# A helical minibinder against a Rickettsiales flavin reductase

The binder covers a patch of β-strands and adjoining loops on a flavin reductase from Rickettsiales, where exposed aromatic side chains lie beside charged ones. It is an 87-residue minibinder that meets this surface with its second and third helices. All structures and binding effects described here come from computer modelling rather than measurement.

Target sequence: MQISEFKDAVGKFPTGVCVISTYVNNKLWGFTANSFVSVSLSPPLISFCLDKSSGSLNAFKETVFFAINILSSNQEEISKHFAHSSTDKFIGINYSLSQFQTPHIHDSISFLECKKYEMIDGGDHIIFMGEVVSVQVDETKTPLLYYAKAYRDMK

Starting binder: HRRRASELGPLDTDENVSAVLAILLANMDNLGDFEFPTEDFNILMRQLLKLEQSEKDGALKERLYELSRRIIAVFAEQRAEEARRRQ

This is the structural model for those sequences.
């Protein structure tokens, strides 16, 4: 099986998009992901996957708290911005630090703050699990969608 | 009203932070009697996560996990109280 066939097949599963963020060692970290999954209700657990080659890897391995910023439909440029490597991704970004010192990307549809729960080896990725300790939802927003390697609109 | 966590002992080394955490663990049902300023909270939670992850005794590991959950709840309530006072 070729990698392109694997990616094509997996890409048939539409997802939301999030920016996963943390603040550790006096630096802000964030990256775009579409691997967000809810895992458990009791305790309330979520997961996401981070590439082992990511420049953010050590920050997320070290941090205690991180946040999931589920992006709204008008945040495609935020998604693209956090998907690329740069020296400081938060310059020009409208954000604030929460009570747990996690970056909240403003105008996102949901903001979930997590205490790191577990890290699981996933081949070339690490699966991070977090226990959700705080949630905020903006009911006025619609989600950013991703399907077949493209951003989509809700019907 | 409340004692700061740093009044239980210094937070300058891992050993000293662990000693403060031991006191908090012994007072797990009364954590609301303590104040957790953001700096102290960050130091405590960092060490507590290390202890939880490295602990091999399942019973103690579960108590450390529960301590972390209770400290988080108290801290969040204290931040919400501060925010209400500033309105």
């Amino acid at each position: 099986m070729q990698i392109s066939e694997f990616k094509d097949a997996v890409g048939k599963f539409p997802t939301g998009v999030c920016v996963i963020s943390t603040y550790v060692n006096n630096k802000l970290w964030g990256f775009t992901a579409n691997s967000f999954v809810s895992v458990s209700l009791s305790p309330p657990l979520i997961s996401f996957c981070l590439d082992k080659s990511s420049g953010s890897l050590n920050a997320f391995k070290e941090t205690v708290f991180f946040a999931i910023n589920i992006l709204s439909s008008n945040q495609e440029e935020i998604s693209k911005h956090f998907a690329h490597s740069s020296t400081d991704k938060f310059i020009g970004i409208n954000y604030s630090l929460s009570q747990f010192q996690t970056p909240h990307i403003h105008d996102s549809i949901s903001f979930l703050e997590c205490k790191k729960y577990e890290m699981i080896d996933g081949g070339d990725h690490i699966i991070f699990m977090g226990e959700v300790v705080s949630v905020q939802v903006d009911e006025t927003k619609t989600p950013l969608l991703y399907y077949a390697k493209a951003y989509r609109d809700m019907k | 009203h409340r004692r700061r966590a740093s009044e239980l002992g210094p937070l300058d080394t891992d050993e000293n932070v662990s000693a403060v955490l031991a006191i908090l663990l012994a007072n797990m049902d009364n954590l609301g009697d303590f104040e957790f300023p953001t700096e102290d909270f960050n130091i405590l939670m960092r060490q507590l996560l290390k202890l939880e992850q490295s602990e091999k005794d399942g019973a103690l590991k579960e108590r450390l996990y529960e301590l972390s959950r209770r400290i988080i709840a108290v801290f969040a309530e204290q931040r919400a109280e501060e925010a209400r006072r500033r309105q």

At the outset, binder Phe41, Met45, Ile72 and Phe75 gather around target Phe65 and Phe100. Nearby, binder Glu52 pairs with target Lys115, and binder Arg69 with target Glu131. Each candidate is built from and compared with the parent sequence, meaning the best design up to that point.

## 1. p.Asn42Phe

Binder Asn42, on helix 2, only grazes target Gln101. Replacing it with phenylalanine is predicted to strengthen binding, and this candidate becomes the parent sequence. The new ring lies against target Phe65, Phe100 and Gln101, probably covering nonpolar surface that the small amide leaves open.

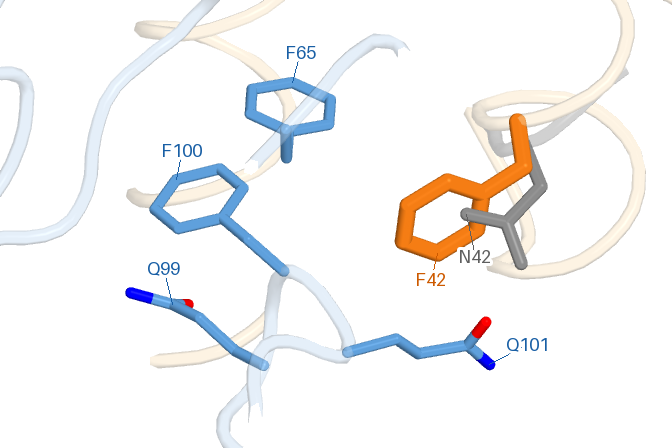
Substitution p.Asn42Phe near target Phe65, Phe100 and Gln101, with the old side chain gray, the new one orange and target residues blue. Dashes in these pictures mark polar contacts in a single prediction; the description keeps to bonds found in a majority of the models.

## 2. p.Phe42Asp, p.Arg69Phe and p.Ile72Leu

Binder Phe42 holds the contacts just described. On helix 3, Arg69 forms a salt bridge with target Glu131, while Ile72 sits against target Phe65, Phe100, Lys115 and Val133. The candidate ranks far lower and is set aside.

The binder shifts position. Asp42 hydrogen-bonds to the backbone of target Asn25, Phe69 takes up the former contacts of Ile72, and Leu72 keeps only the target phenylalanines, which binder Phe41 leaves. The rearranged packing may be responsible, but no single substitution can be blamed.

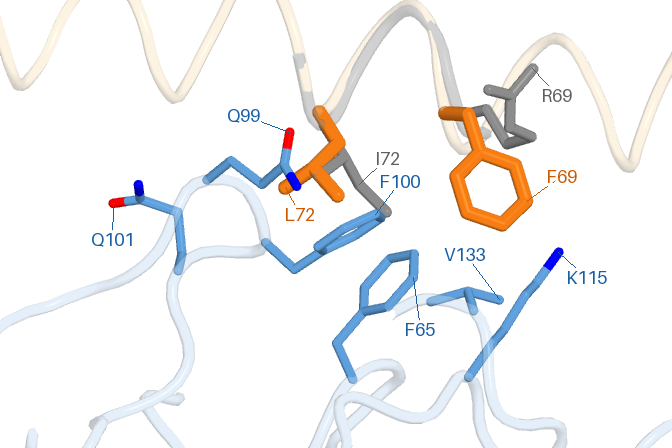
Substitutions p.Ile72Leu and p.Arg69Phe near target Phe65, Phe100, Lys115 and Val133, with the old binder laid onto the new pose.

## 3. p.Phe42Tyr, p.Met45Phe and p.Tyr65Leu

Besides Phe42, this candidate alters binder Met45, which touches target Phe65 and Lys115, and binder Tyr65, which rests on target Tyr117 and Glu131 and hydrogen-bonds to the latter. The modelled interface deteriorates sharply.

Tyr42 keeps the ring contacts and adds hydrogen bonds to the target backbone at Phe100 and Gln101, and Phe45 also reaches target Val64. Leu65 retains only target Tyr117. Losing Glu131 may contribute, though the effects cannot be separated.

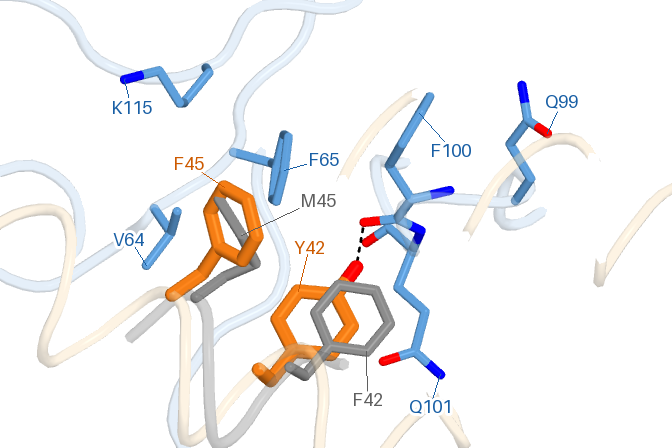
Substitutions p.Phe42Tyr and p.Met45Phe near target Val64, Phe65, Phe100 and Gln101.

## 4. p.Phe42Tyr

Here the only change is a hydroxyl on binder Phe42, the ring against target Phe65, Phe100 and Gln101. It is predicted to weaken binding greatly. Tyr42 now just brushes target Gln101, suggesting that the hydroxyl is awkward to accommodate. Tyrosine also fares poorly in candidate 3, where it stays packed, so lost contact may not be the whole explanation.

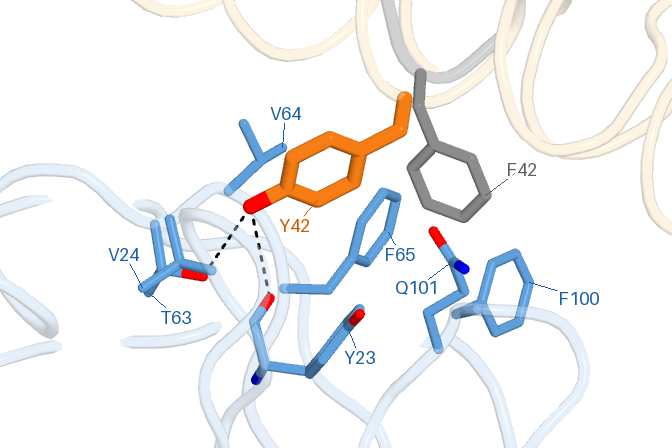
Substitution p.Phe42Tyr near target Phe65, Phe100 and Gln101.

## 5. p.Arg69Tyr

Tyrosine replaces binder Arg69, the salt-bridge partner of target Glu131. This candidate ranks lower than the parent sequence. Tyr69 scarcely reaches the glutamate, and the likely cost is the charge pair, which a neutral ring cannot supply.

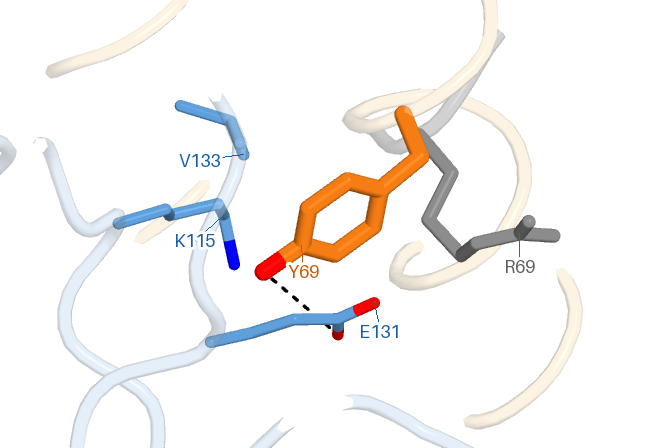
Substitution p.Arg69Tyr near target Lys115, Glu131 and Val133.

## 6. p.Phe42Asn, p.Arg46Pro and p.Ala59Glu

Binder Phe42, on the target's aromatic patch, reverts to asparagine. Binder Arg46 forms a salt bridge with target Glu62, and Ala59 has no lasting target contact. Together the substitutions are predicted to diminish binding.

Asn42 again only grazes target Gln101, Pro46 touches target Val64, and Glu59 stays clear of the interface. The missing ring plausibly matters, and proline can strain a helix, but neither effect is isolated here.

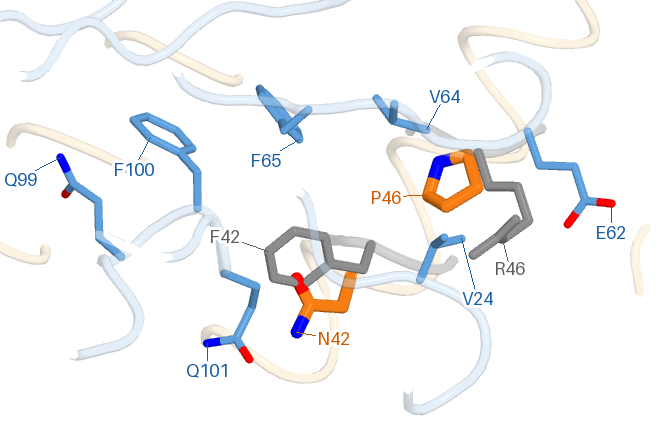
Substitutions p.Phe42Asn and p.Arg46Pro near target Glu62, Val64, Phe65 and Phe100.

## 7. p.Arg46Leu, p.Glu52Leu and p.Arg69Leu

Binder Arg46, Glu52 and Arg69 pair with target Glu62, Lys115 and Glu131, respectively. With leucine at each position, the candidate ranks far lower. No reliable binding arrangement emerges, so its contacts cannot be read. Removing these charge pairs together may deprive the helices of interactions that orient them.

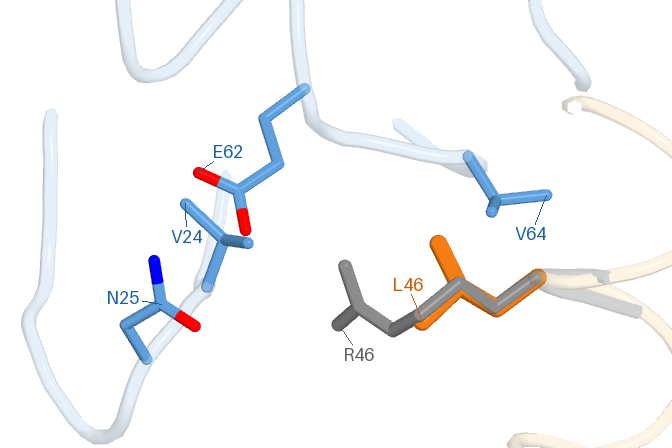
Substitution p.Arg46Leu near target Glu62 and Val64, with the variant laid onto the earlier design's pose.

## 8. p.Phe41Tyr

Binder Phe41, on helix 2, nestles against target Phe65 and Phe100. Adding a hydroxyl is predicted to weaken binding severely, and the binder can no longer be placed with confidence. One possibility is that this nonpolar site offers the hydroxyl neither room nor a partner.

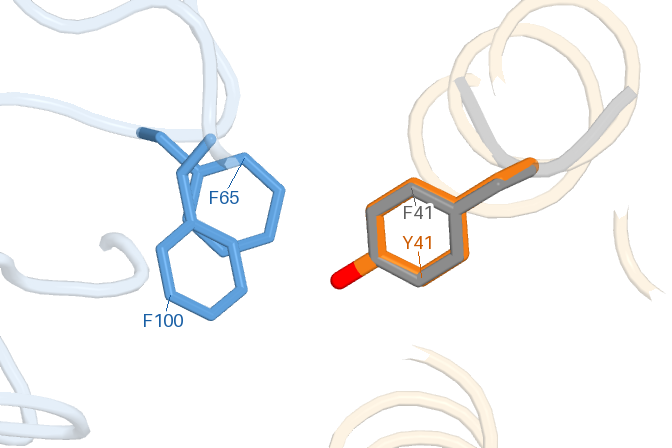
Substitution p.Phe41Tyr beside target Phe65 and Phe100.

## 9. p.Phe42Asn, p.Arg46Lys and p.Leu64Arg

This candidate changes binder Phe42 on the aromatic patch, Arg46 opposite target Glu62, and Leu64, which has no stable target contact. It ranks about level with the parent sequence, which is retained.

Asn42 hardly meets target Gln101, Lys46 touches target Val64, and Arg64 remains out of contact. Binder Tyr65 trades target Glu131 for a hydrogen bond to target Glu118, which also gains a salt bridge from binder Lys61. These interactions may offset the missing ring.

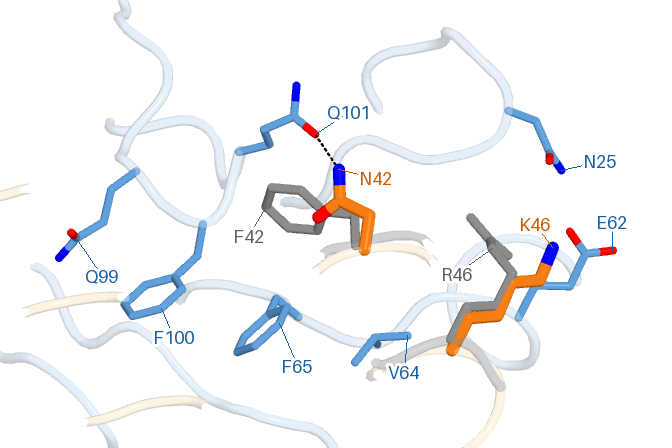
Substitutions p.Phe42Asn and p.Arg46Lys near target Glu62, Val64, Phe65 and Phe100.

## 10. p.Phe41Ile

Isoleucine takes the place of the binder's Phe41 ring against target Phe65 and Phe100. The modelled interface deteriorates markedly. Ile41 makes no lasting target contact, and the salt bridge from binder Glu52 to target Lys115 disappears. Hydrophobicity alone seems insufficient, as the shorter, branched side chain lacks the ring's reach and flat face.

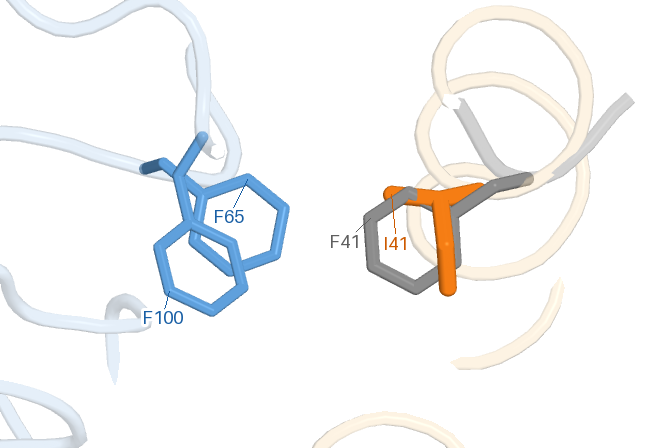
Substitution p.Phe41Ile beside target Phe65 and Phe100.

## 11. p.Phe42Val

Binder Phe42, which spans target Phe65, Phe100 and Gln101, becomes valine. Binding is predicted to weaken, and Val42 has no stable contact. Binder Phe75 and Arg79 pick up target Gln99, but binder Arg69 loses its salt bridge and binder Tyr65 leaves target Tyr117. The cost may therefore include a resettling of helix 3.

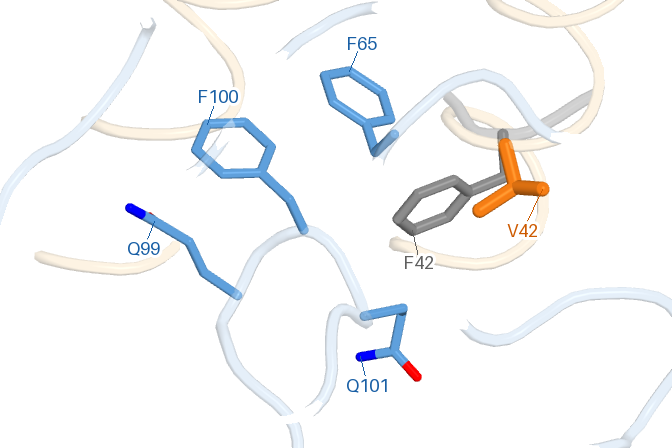
Substitution p.Phe42Val near target Phe65, Phe100 and Gln101.

## 12. p.Tyr65Arg, p.Phe75Tyr and p.Ala76Pro

On helix 3, binder Tyr65 contacts target Tyr117 and Glu131, Phe75 rests on target Phe100, and Ala76 skims target Gln99. The combination is predicted to boost binding and becomes the new parent sequence.

Arg65 lies along target Tyr117, hydrogen-bonds to its side chain and backbone, and forms a salt bridge with target Glu118, as binder Lys61 now does too. Pro76 meets target Gln99 and Phe100, while Tyr75 touches them only lightly. Positive charge beside Glu118 is a plausible source of the gain, although the arginine is not tested alone.

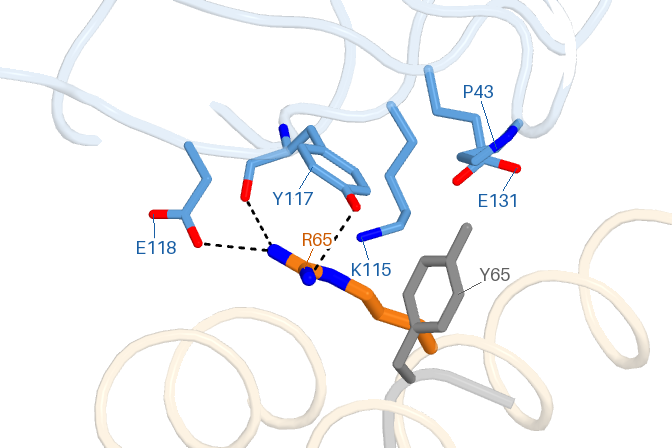
Substitution p.Tyr65Arg near target Tyr117, Glu118 and Glu131.

## 13. p.Glu52Ala

Binder Glu52, on helix 2, forms a salt bridge with target Lys115. Trimming it to alanine gives a candidate that ranks lower. Ala52 has no lasting contact, and binder Pro76 slips off target Phe100. The charge pair probably helps hold the binder in place.

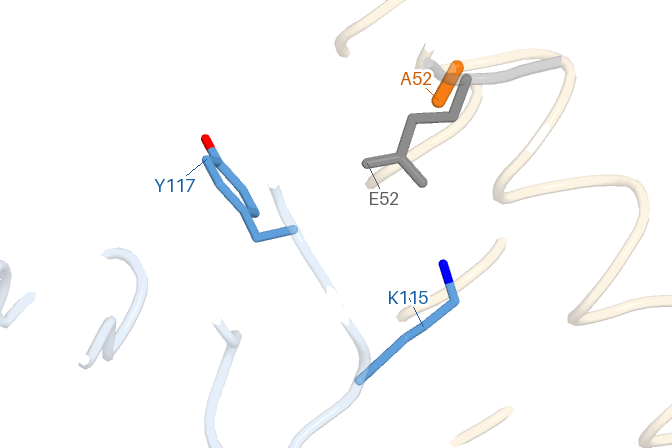
Substitution p.Glu52Ala near target Lys115 and Tyr117.

## 14. p.Arg46His

In the current parent sequence, binder Arg46 leans on target Val64. Histidine leaves predicted binding essentially unchanged and is not carried forward. His46 keeps the same contact, suggesting that this position does not need arginine's length or charge.

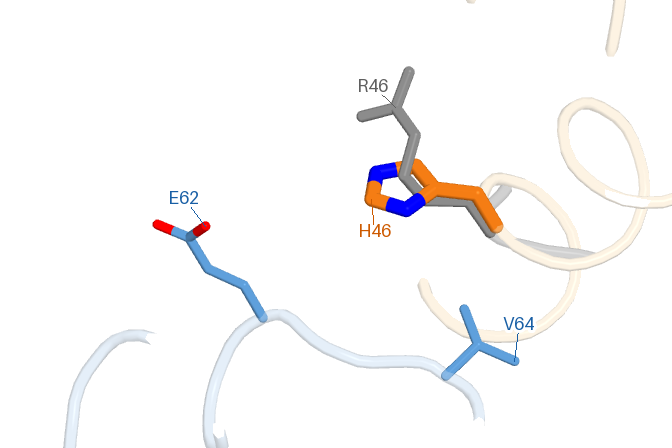
Substitution p.Arg46His near target Glu62 and Val64.

## 15. p.Phe41His

Histidine replaces binder Phe41 against target Phe65 and Phe100. The modelled interface deteriorates. His41 makes only glancing contact with these rings, and binder Tyr75 takes over from Pro76 on target Phe100. A smaller, more polar ring apparently suits the site less well.

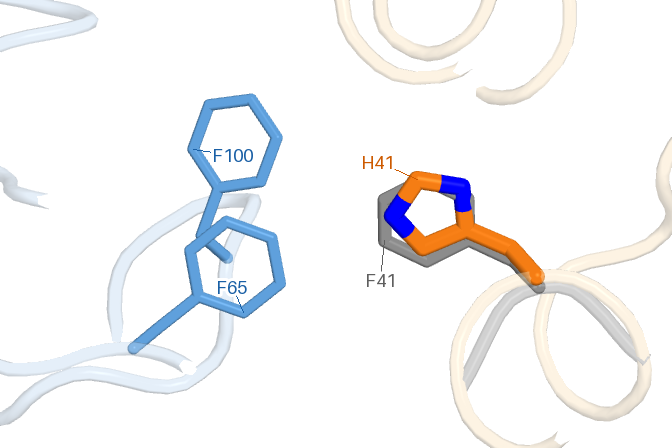
Substitution p.Phe41His beside target Phe65 and Phe100.

## 16. p.Phe42Pro

Binder Phe42, still against target Phe65, Phe100 and Gln101, becomes proline. The candidate ranks about the same, and the parent sequence stays. Pro42 has no stable contact, while binder Tyr75 settles on target Phe100 and binder Arg79 on target Gln99. These may compensate, but valine gains similar contacts in an earlier background and ranks lower, so contacts do not fully explain the result.

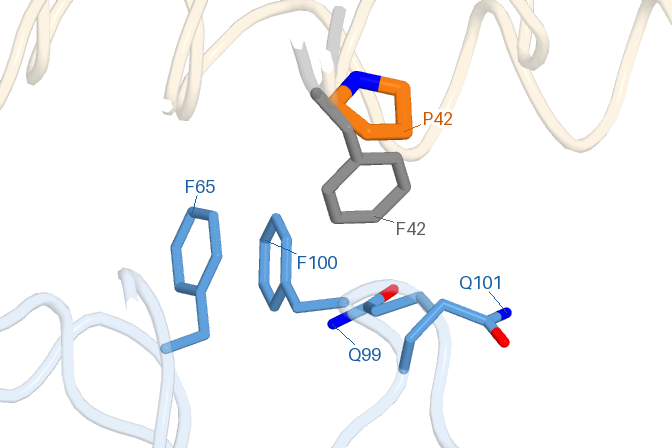
Substitution p.Phe42Pro near target Phe65, Phe100 and Gln101.

## 17. p.Pro76Ala

Binder Pro76, which touches target Gln99 and Phe100, returns to alanine. Predicted binding holds steady, and proline is retained. Ala76 only skims those residues, so the proline's packing appears dispensable. The gain in candidate 12 more likely comes from Arg65, Tyr75 or both.

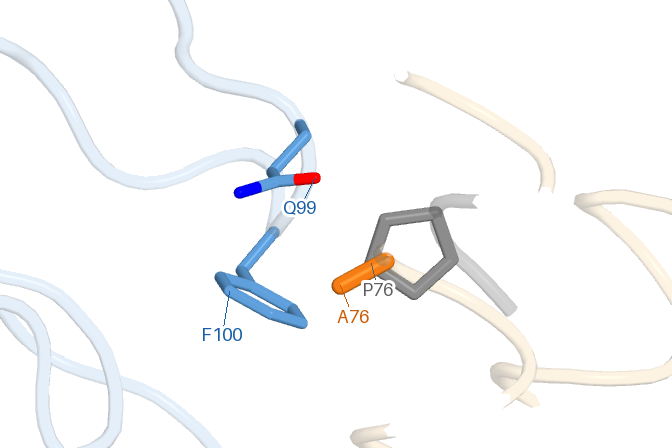
Substitution p.Pro76Ala beside target Gln99 and Phe100.

## The final design and what the target favors

The best design is candidate 12, carrying p.Asn42Phe, p.Tyr65Arg, p.Phe75Tyr and p.Ala76Pro. It ranks far higher than the starting binder, and its interface is modelled with confidence.

Final binder: HRRRASELGPLDTDENVSAVLAILLANMDNLGDFEFPTEDFFILMRQLLKLEQSEKDGALKERLRELSRRIIAVYPEQRAEEARRRQ

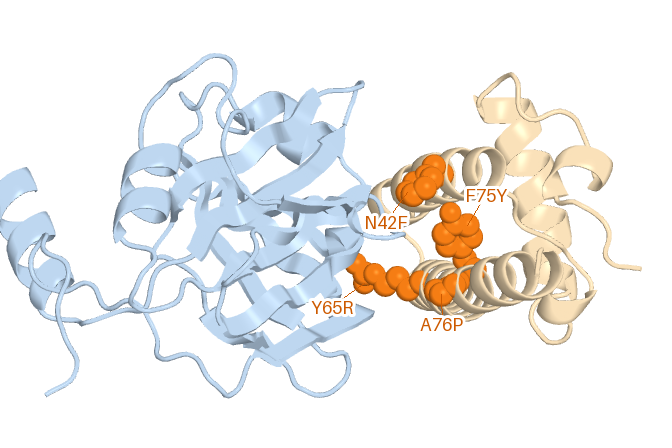
The whole final complex, with the target pale blue, the binder pale orange and side chains that differ from the start shown as orange spheres.

The predictions favor nonpolar packing over target Phe65 and Phe100. Binder position 41 prefers phenylalanine to tyrosine, isoleucine and histidine. Phenylalanine also helps at position 42, though it is dispensable in some backgrounds. Binder Met45 and Ile72 complete this cluster, but neither is varied alone.

Beside it, the predictions favor complementary charges: binder Glu52 opposite target Lys115, binder Arg69 opposite target Glu131 and, less certainly, binder Arg65 and Lys61 near target Glu118. Binder position 46 tolerates histidine, and position 76 accepts alanine or proline. The changes to avoid are tyrosine at binder positions 41 and 42, short branched side chains at either, and neutral replacements for binder Glu52 or Arg69.